Scientist: The target is a Mycobacterium protein annotated as a cullin, a subunit of E3 ubiquitin ligase, and this may be just one domain of it. The binder is a nanobody, numbered sequentially rather than by an antibody scheme.

Target: MRALLPFADGRAESAMESEARLVMIDRGLPLPELQHPIVGRDGELWRVDFAWPTTRLAAEYESIDWHVGREAMLRDKTRWAKIQELGWTIIPIVVDDVRREPDRLADRIATHLNRPRLAS

Starting nanobody: QVQLVESGGGLVQAGGSLTLSCVASGRTDSIYAMGWFRQAPGKEREFVAAISWSKGSTNYADSVKGRFTISRDDAKNTVYLQMNSLKPEETAVYYCAAWNLSRGGRYLGGPDYWGQGTQVTVSS

The two are predicted to dock like this:
């Protein structure tokens, strides 16, 4: 596959983020906010790829890089746990979601956007 | 290398409104986001609101959502916090804060820069 991707930074992961965004646009989903800040009570800031803040839904491209060490995996799981503790739903997007099952990806996002927000 | 100066604090009656301002100077091209924290007497400093520099994306603490609005003026390197329907428990020193830009980073940690704070007192 040629590396003629719409994202400017030239990295494969940013290219996949651009492709994921196009899936959302092409299928009529509400536009997400990009690189959205989620801030904890103590001031820690996490940046998420895609956000729908009204519903507290986030989505992130998750690279499947077999060279990723155990520490990086634990850091990512801890980050996701912290974001979820702040009341956000965060869903992963992988390459097959974008390239092989884009309609299913869009349906997953739409389902989360339509979920009622309930008091705990 | 970034200086933050708050203004706009003061005394206001419960149910009233107040606007805080924070002017950033220095190497402001390194900023990803700016925001506000507050610290009431005897309590830990807590997050209030933040706005990202380039996208204008906002985040609010649950306790202020719907009553407070954060905004910015890029030309003046200034962030505003409009506080409506103020409650006595919101009496605190309010601090402006900024987070540095982190390319490719999904975790920016705590703020890199802090202002000196401005007192807000809400009387009943």
């Amino acid at each position: 596959m040629r590396a003629l991707l719409p994202f400017a930074d030239g990295r494969a992961e940013s290219a996949m983020e651009s492709e994921a965004r196009l899936v959302m646009i092409d299928r009529g989903l509400p536009l997400p906010e990009l690189q959205h800040p989620i801030v904890g009570r103590d001031g820690e800031l996490w940046r998420v790829d895609f956000a729908w803040p009204t519903t507290r839904l986030a989505a992130e491209y998750e690279s499947i890089d077999w060279h990723v060490g155990r520490e990086a995996m634990l850091r990512d799981k801890t980050r996701w746990a912290k974001i979820q503790e702040l009341g956000w739903t965060i869903i992963p997007i992988v390459v097959d979601d974008v390239r092989r099952e884009p309609d299913r990806l869009a349906d997953r996002i739409a389902t989360h956007l339509n979920r009622p927000r309930l008091a705990s | 290398q970034v200086q933050l100066v708050e203004s706009g604090g003061g005394l206001v009656q419960a149910g009233g409104s107040l606007t805080l301002s924070c002017v950033a100077s220095g190497r402001t091209d390194s900023i990803y986001a700016m925001g506000w924290f507050r610290q009431a007497p005897g309590k830990e400093r807590e997050f209030v609101a933040a706005i990202s520099w380039s996208k204008g994306s906002t985040n609010y603490a649950d306790s202020v959502k719907g009553r407070f609005t954060i905004s910015r003026d890029d030309a003046k390197n200034t962030v505003y916090l409009q506080m409506n329907s103020l409650k006595p428990e919101e009496t605190a020193v309010y601090y402006c804060a900024a987070w540095n830009l982190s390319r490719g980073g999904r975790y920016l940690g705590g703020p890199d820069y802090w202002g000196q704070g401005t007192q807000v007192t809400v009387s009943s």

What is the site like?

Colleague: It lies mostly on strands, where the target's Pro37, Val39, Leu45 and Trp46 sit among charged residues such as Glu44, Arg47, Asp49 and Glu60. All structures and binding outcomes here are computed, not measured.

Scientist: What happens with Y32I+S102A+Y107R?

Colleague: In CDR1, Tyr32 hydrogen-bonds to the target's Gln35 backbone and rests against Pro37, Leu45 and Arg47. In CDR3, the Ser102 backbone bonds to target Arg47, while Tyr107 bonds to target Glu44 and touches Trp46. Predicted binding is weaker, so the starting design remains the incumbent, our running best. Arg107 forms a salt bridge with target Glu44, but Ile32 reaches only Leu45 and Ala102 hardly meets Arg47. The losses may outweigh the new charge pair.

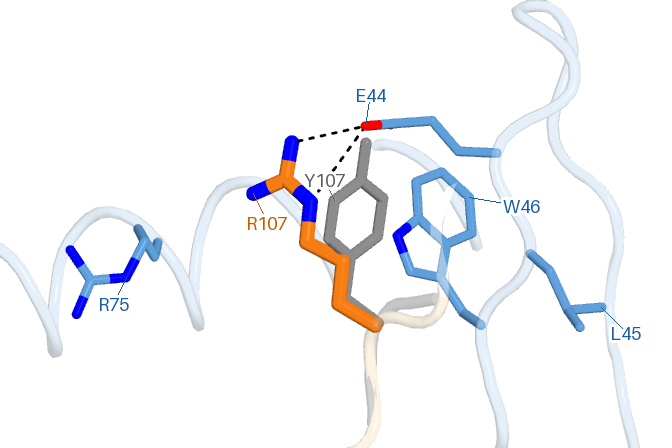
Y107R beside target Glu44, Leu45, Trp46 and Arg75, with the old side chain gray, the new one orange and target residues blue. Here and below, any dashes link polar atoms that lie close in one sampled model; only those that persist from model to model count as bonds in the text.

Scientist: How about A33D+K55Y+Y107N?

Colleague: Binder Ala33 only grazes target Leu45, and Lys55 in CDR2 grazes target Leu34. Binder Tyr107 contacts Glu44 and Trp46 as before. This mutant has stronger predicted binding and becomes the incumbent. Asp33 forms a salt bridge with target Arg47, Tyr55 lies against target Leu34 and Gln35, and Asn107 hydrogen-bonds to target Trp46. Both charge pairing and added surface contact could contribute.

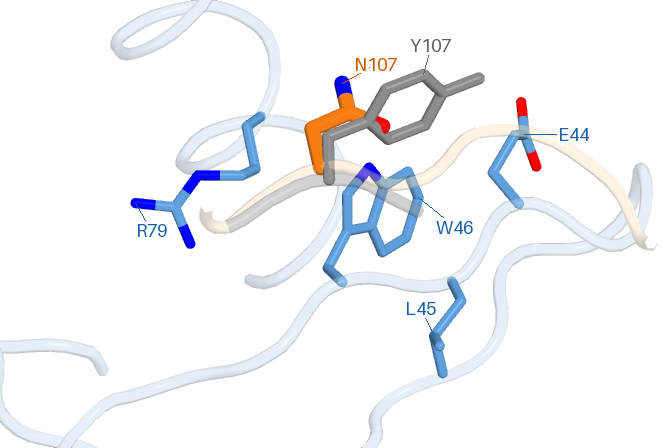
Y107N with target Glu44, Leu45, Trp46 and Arg79.

Scientist: What does G110K do?

Colleague: Gly110 in CDR3 skims target Gly43 and Glu44. Predicted binding is about the same, and the incumbent stays. Lys110 touches target Asp42 without forming a salt bridge, while binder Asn107 loses its hydrogen bond, so small effects may cancel.

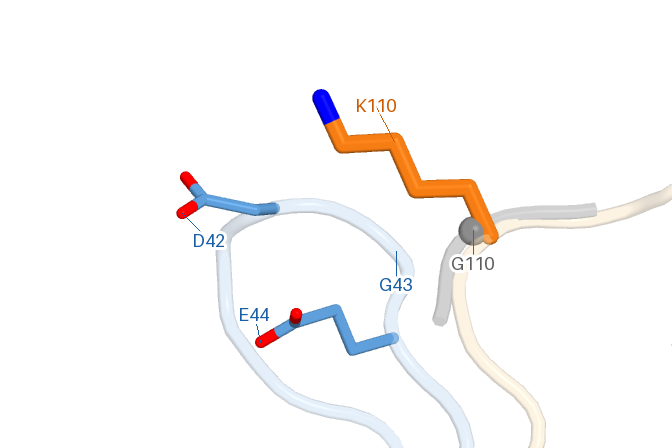
G110K with target Asp42, Gly43 and Glu44.

Scientist: And P111I, next door?

Colleague: Binder Pro111 sits against target Gly43. Predicted binding is much weaker, and the edit is dropped. The mutant cannot be placed reliably, so its contacts are unknown. Proline restricts the backbone and may help hold CDR3 in shape.

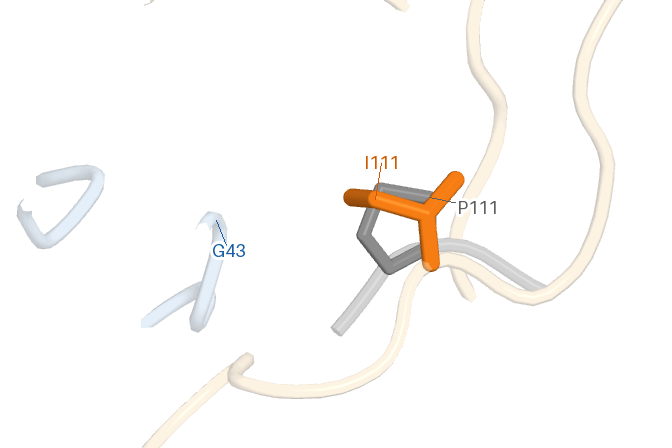
P111I laid onto the earlier design's pose, beside target Gly43.

Scientist: What if D33A restores the original alanine?

Colleague: Binder Asp33 touches target Leu45 and pairs with Arg47. Without it, predicted binding weakens, so aspartate stays. Ala33 loses the salt bridge and scarcely reaches Leu45, although binder Tyr32 recovers earlier contacts. This single edit shows that aspartate contributes here, probably through its charge.

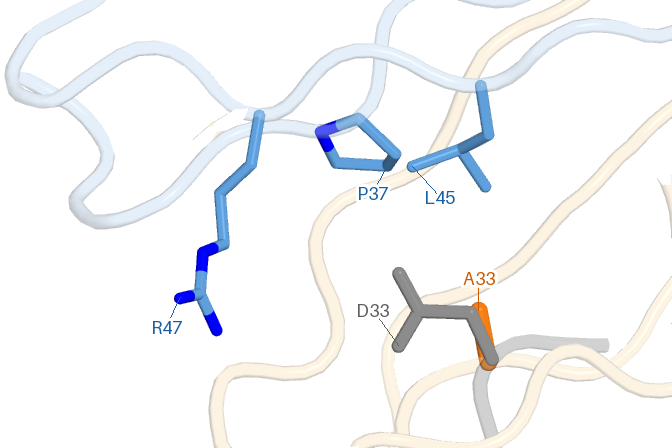
D33A with target Pro37, Leu45 and Arg47.

Scientist: What comes of Y55H+G109W?

Colleague: Binder Tyr55 covers target Leu34 and Gln35, and Gly109 in CDR3 bonds backbone to backbone with target Leu45. The prediction is much weaker binding, and neither edit is kept. No dependable pose emerges. Tryptophan may crowd the paired backbones, but its effect cannot be separated from the histidine's.

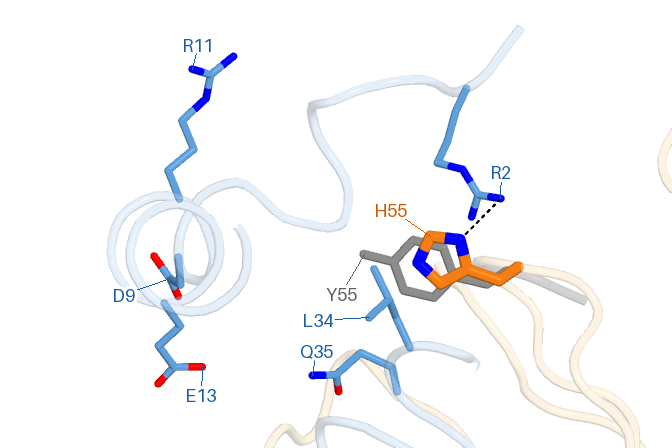
Y55H with target residues including Arg11, Leu34 and Gln35.

Scientist: And S57D+N59Y+G110N?

Colleague: In CDR2, Ser57 hydrogen-bonds to target Glu33 and His36, and Asn59 to the target's Pro37 backbone. Binder Gly110 makes only glancing contact. Predicted binding falls sharply, so the incumbent stands. The pose is uncertain, leaving repulsion between Asp57 and target Glu33 as just one possible cause.

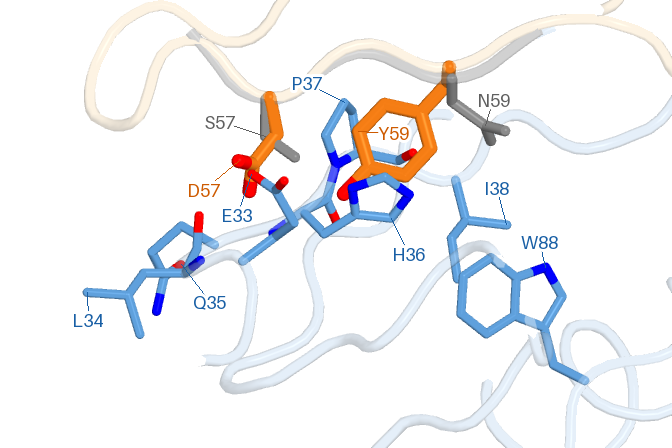
N59Y and S57D with target residues including Glu33, His36 and Pro37.

Scientist: What about R106Y?

Colleague: Arg106 in CDR3 forms salt bridges with target Asp49, Glu60 and Glu62, though it also lies near the positive Arg79. It bonds to the target backbone at Arg47 and Tyr61 too. The mutant is predicted to bind more weakly, so arginine stays. Tyr106 leans on target Trp46 instead, and binder Asn107 loses contact there. A neutral ring apparently cannot replace a positive charge among those acids.

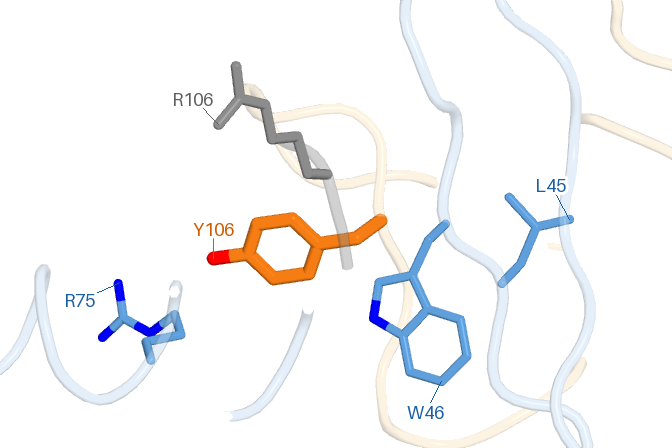
R106Y with target Leu45, Trp46 and Arg75, the old binder laid onto the new pose.

Scientist: How does S52Y+N59Y+R106N fare?

Colleague: Ser52 and Asn59 in CDR2 both touch target Pro37, and Ser52 also bonds to target Arg47. Binder Arg106 occupies the acidic patch. Predicted binding is far weaker, and the mutant is set aside. There is no trustworthy pose, but the tyrosines may crowd Pro37, and asparagine lacks arginine's reach and charge.

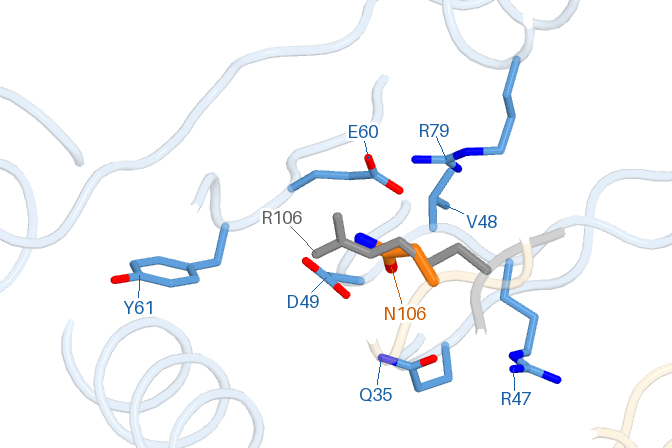
R106N with target residues including Arg47, Asp49, Glu60 and Arg79.

Scientist: And D33E+R106Y?

Colleague: Binder Asp33 pairs with target Arg47, and binder Arg106 with the target's acids. Replacing both gives much weaker predicted binding, so neither edit carries forward. The complex cannot be modelled with confidence. The drop exceeds that of R106Y alone, suggesting that glutamate's extra length matters even though the charge is preserved.

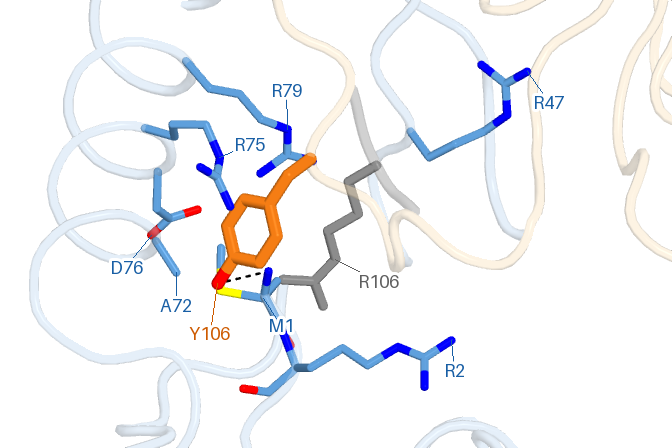
R106Y with target residues including Arg47, Arg75, Asp76 and Arg79.

Scientist: What does D33W+W99K+N107M do?

Colleague: Binder Asp33 has its Arg47 salt bridge, and Asn107 bonds to target Trp46. Trp99 in CDR3 covers target Val39 and Leu45 and bonds to the Gly43 backbone. Binding is predicted to be weaker, leaving the incumbent in place. The pose shifts: Trp33 meets target Pro37, Val39 and Leu45, Lys99 retains only Leu45, and Met107 lies along target Trp46, Arg75 and Arg79. The new packing may not repay the lost polar bonds.

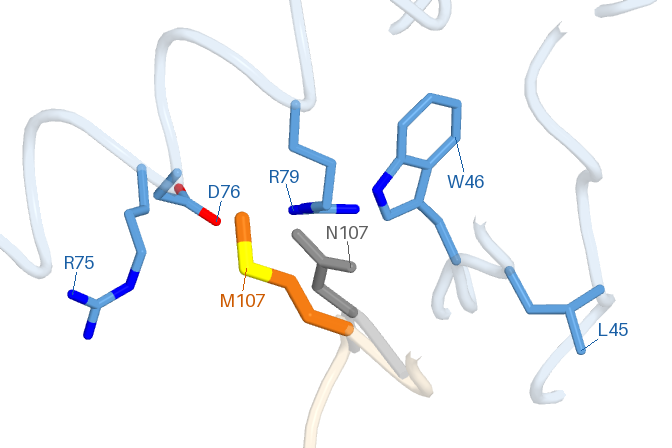
N107M with target Leu45, Trp46, Arg75, Asp76 and Arg79.

Scientist: What about N59Q+W99Y?

Colleague: Binder Asn59 bonds to the target backbone at Pro37, and Trp99 does so at Gly43 while covering Val39 and Leu45. Predicted binding is essentially unchanged, and the incumbent stays. Gln59 bonds to the target's Val39 backbone instead, and Tyr99 preserves the Gly43 bond and Leu45 contact, so similar chemistry seems to suffice. Binder Asp33 loses its salt bridge, though, and the contacts don't explain why that is tolerated.

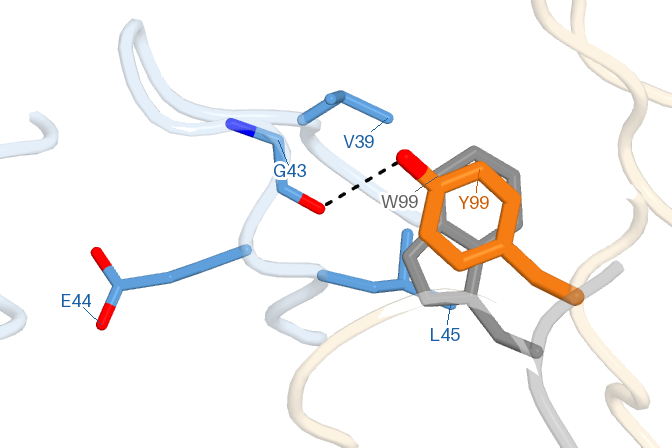
W99Y with target Val39, Gly43, Glu44 and Leu45.

Scientist: And S54D+L101Q?

Colleague: Ser54 in CDR2 hydrogen-bonds to target Arg47, and Leu101 in CDR3 rests against the same arginine. Predicted binding strengthens, making this the incumbent. Asp54 now forms a salt bridge with Arg47, while Gln101 maintains contact. Another acid beside that positive charge is a plausible reason, although neither edit is isolated.

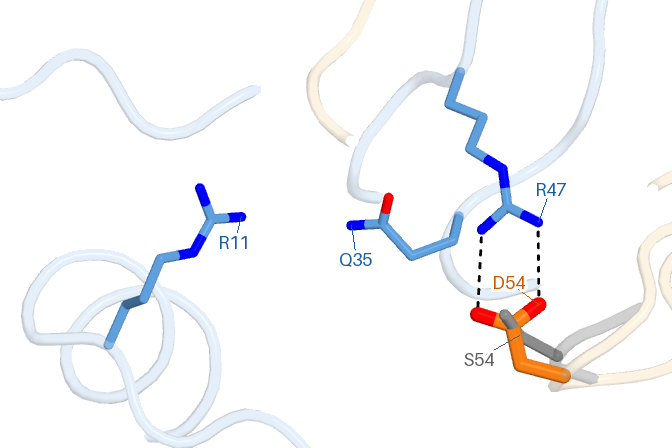
S54D with target Arg11, Gln35 and Arg47.

Scientist: What happens with S57I+R106Q+P111V?

Colleague: Binder Ser57 bonds to target Glu33 and His36, Arg106 pairs with target Asp49 and Glu60, and Pro111 touches target Gly43. This mutant has far weaker predicted binding and is not kept. In a shifted pose, Ile57 lacks serine's hydrogen bonds and Gln106 has no salt bridges. Val111 gains a backbone bond to Gly43, apparently too little to compensate.

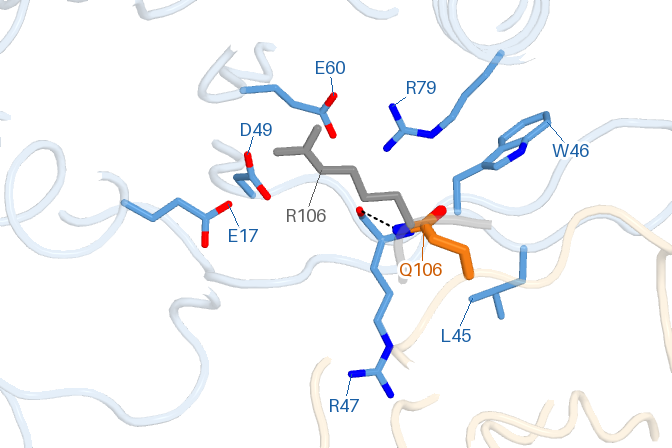
R106Q with target residues including Trp46, Arg47, Asp49 and Glu60.

Scientist: How about Q101T?

Colleague: Binder Gln101 lies against target Arg47. With threonine, predicted binding is stronger, and the mutant becomes the incumbent. Thr101 only brushes target Leu5 and Arg47, so the contacts don't explain the gain. A shorter, branched side chain might steady the loop or leave Arg47 more room.

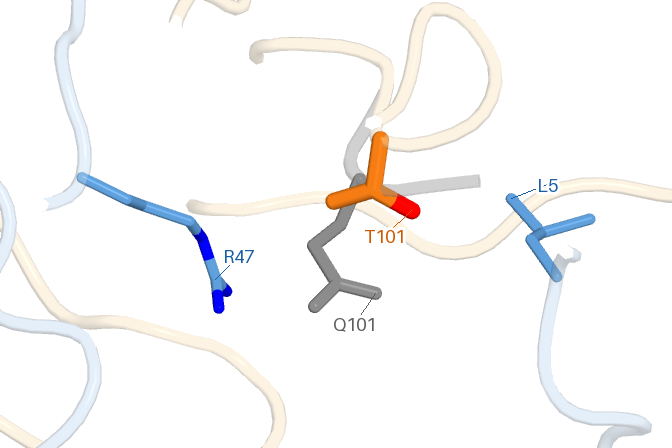
Q101T with target Leu5 and Arg47.

Scientist: What does G110K do in this background?

Colleague: Binder Gly110 still just grazes target Gly43 and Glu44. Predicted binding hardly moves, so glycine stays. Lys110 again touches target Asp42, a contact that seems to add little.

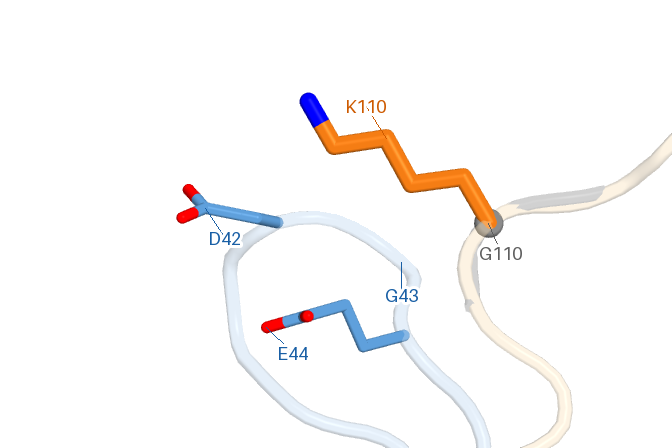
G110K beside target Asp42, Gly43 and Glu44.

Scientist: And D54E+S57T?

Colleague: Binder Asp54 pairs with target Arg47, and Ser57 bonds to target Glu33 and His36. Predicted binding is much weaker, and the incumbent holds. Glu54 finds no stable partner, while Thr57 touches Glu33 but loses the hydrogen bonds. Both edits conserve chemistry, so side-chain size probably matters at one or both positions.

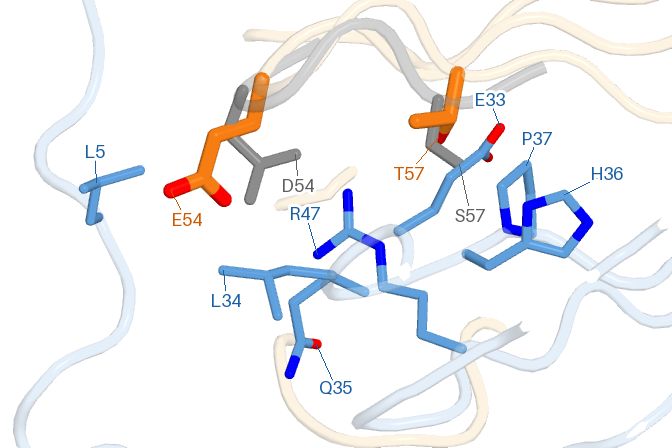
S57T and D54E with target residues including Glu33, His36 and Arg47.

Scientist: Which design is best overall?

Colleague: It carries A33D+S54D+K55Y+L101T+Y107N, and its predicted binding is much stronger than the starting design's, with a confidently modelled interface.

Final nanobody: QVQLVESGGGLVQAGGSLTLSCVASGRTDSIYDMGWFRQAPGKEREFVAAISWDYGSTNYADSVKGRFTISRDDAKNTVYLQMNSLKPEETAVYYCAAWNTSRGGRNLGGPDYWGQGTQVTVSS

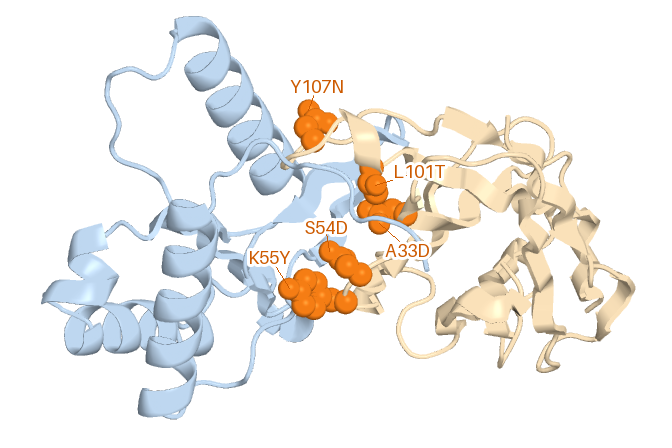
The whole final complex, with the target pale blue, the binder pale orange and side chains that differ from the start as orange spheres.

Scientist: So what does this target want from a binder?

Colleague: The predictions favor complementary charges with the appropriate reach: short acids at binder positions 33 and 54 around target Arg47, and arginine at 106 facing target Asp49, Glu60 and Glu62. Single edits support Asp33 and Arg106, along with threonine at 101 and proline at 111.

The modelled interface also rests on the backbones of binder Arg106, Leu108 and Gly109 pairing with the target strand at Arg47 and Leu45. Combined edits suggest, less firmly, aromatic rings at binder positions 55 and 99, a small hydrogen-bonding serine at 57, and amides at 59 and 107. Lysine at 110 is tolerated but brings no clear gain.

The predictions argue against removing the charge at 33 or 106 and, more tentatively, against lengthening the aspartates or putting large rings at 52, 59 or 109.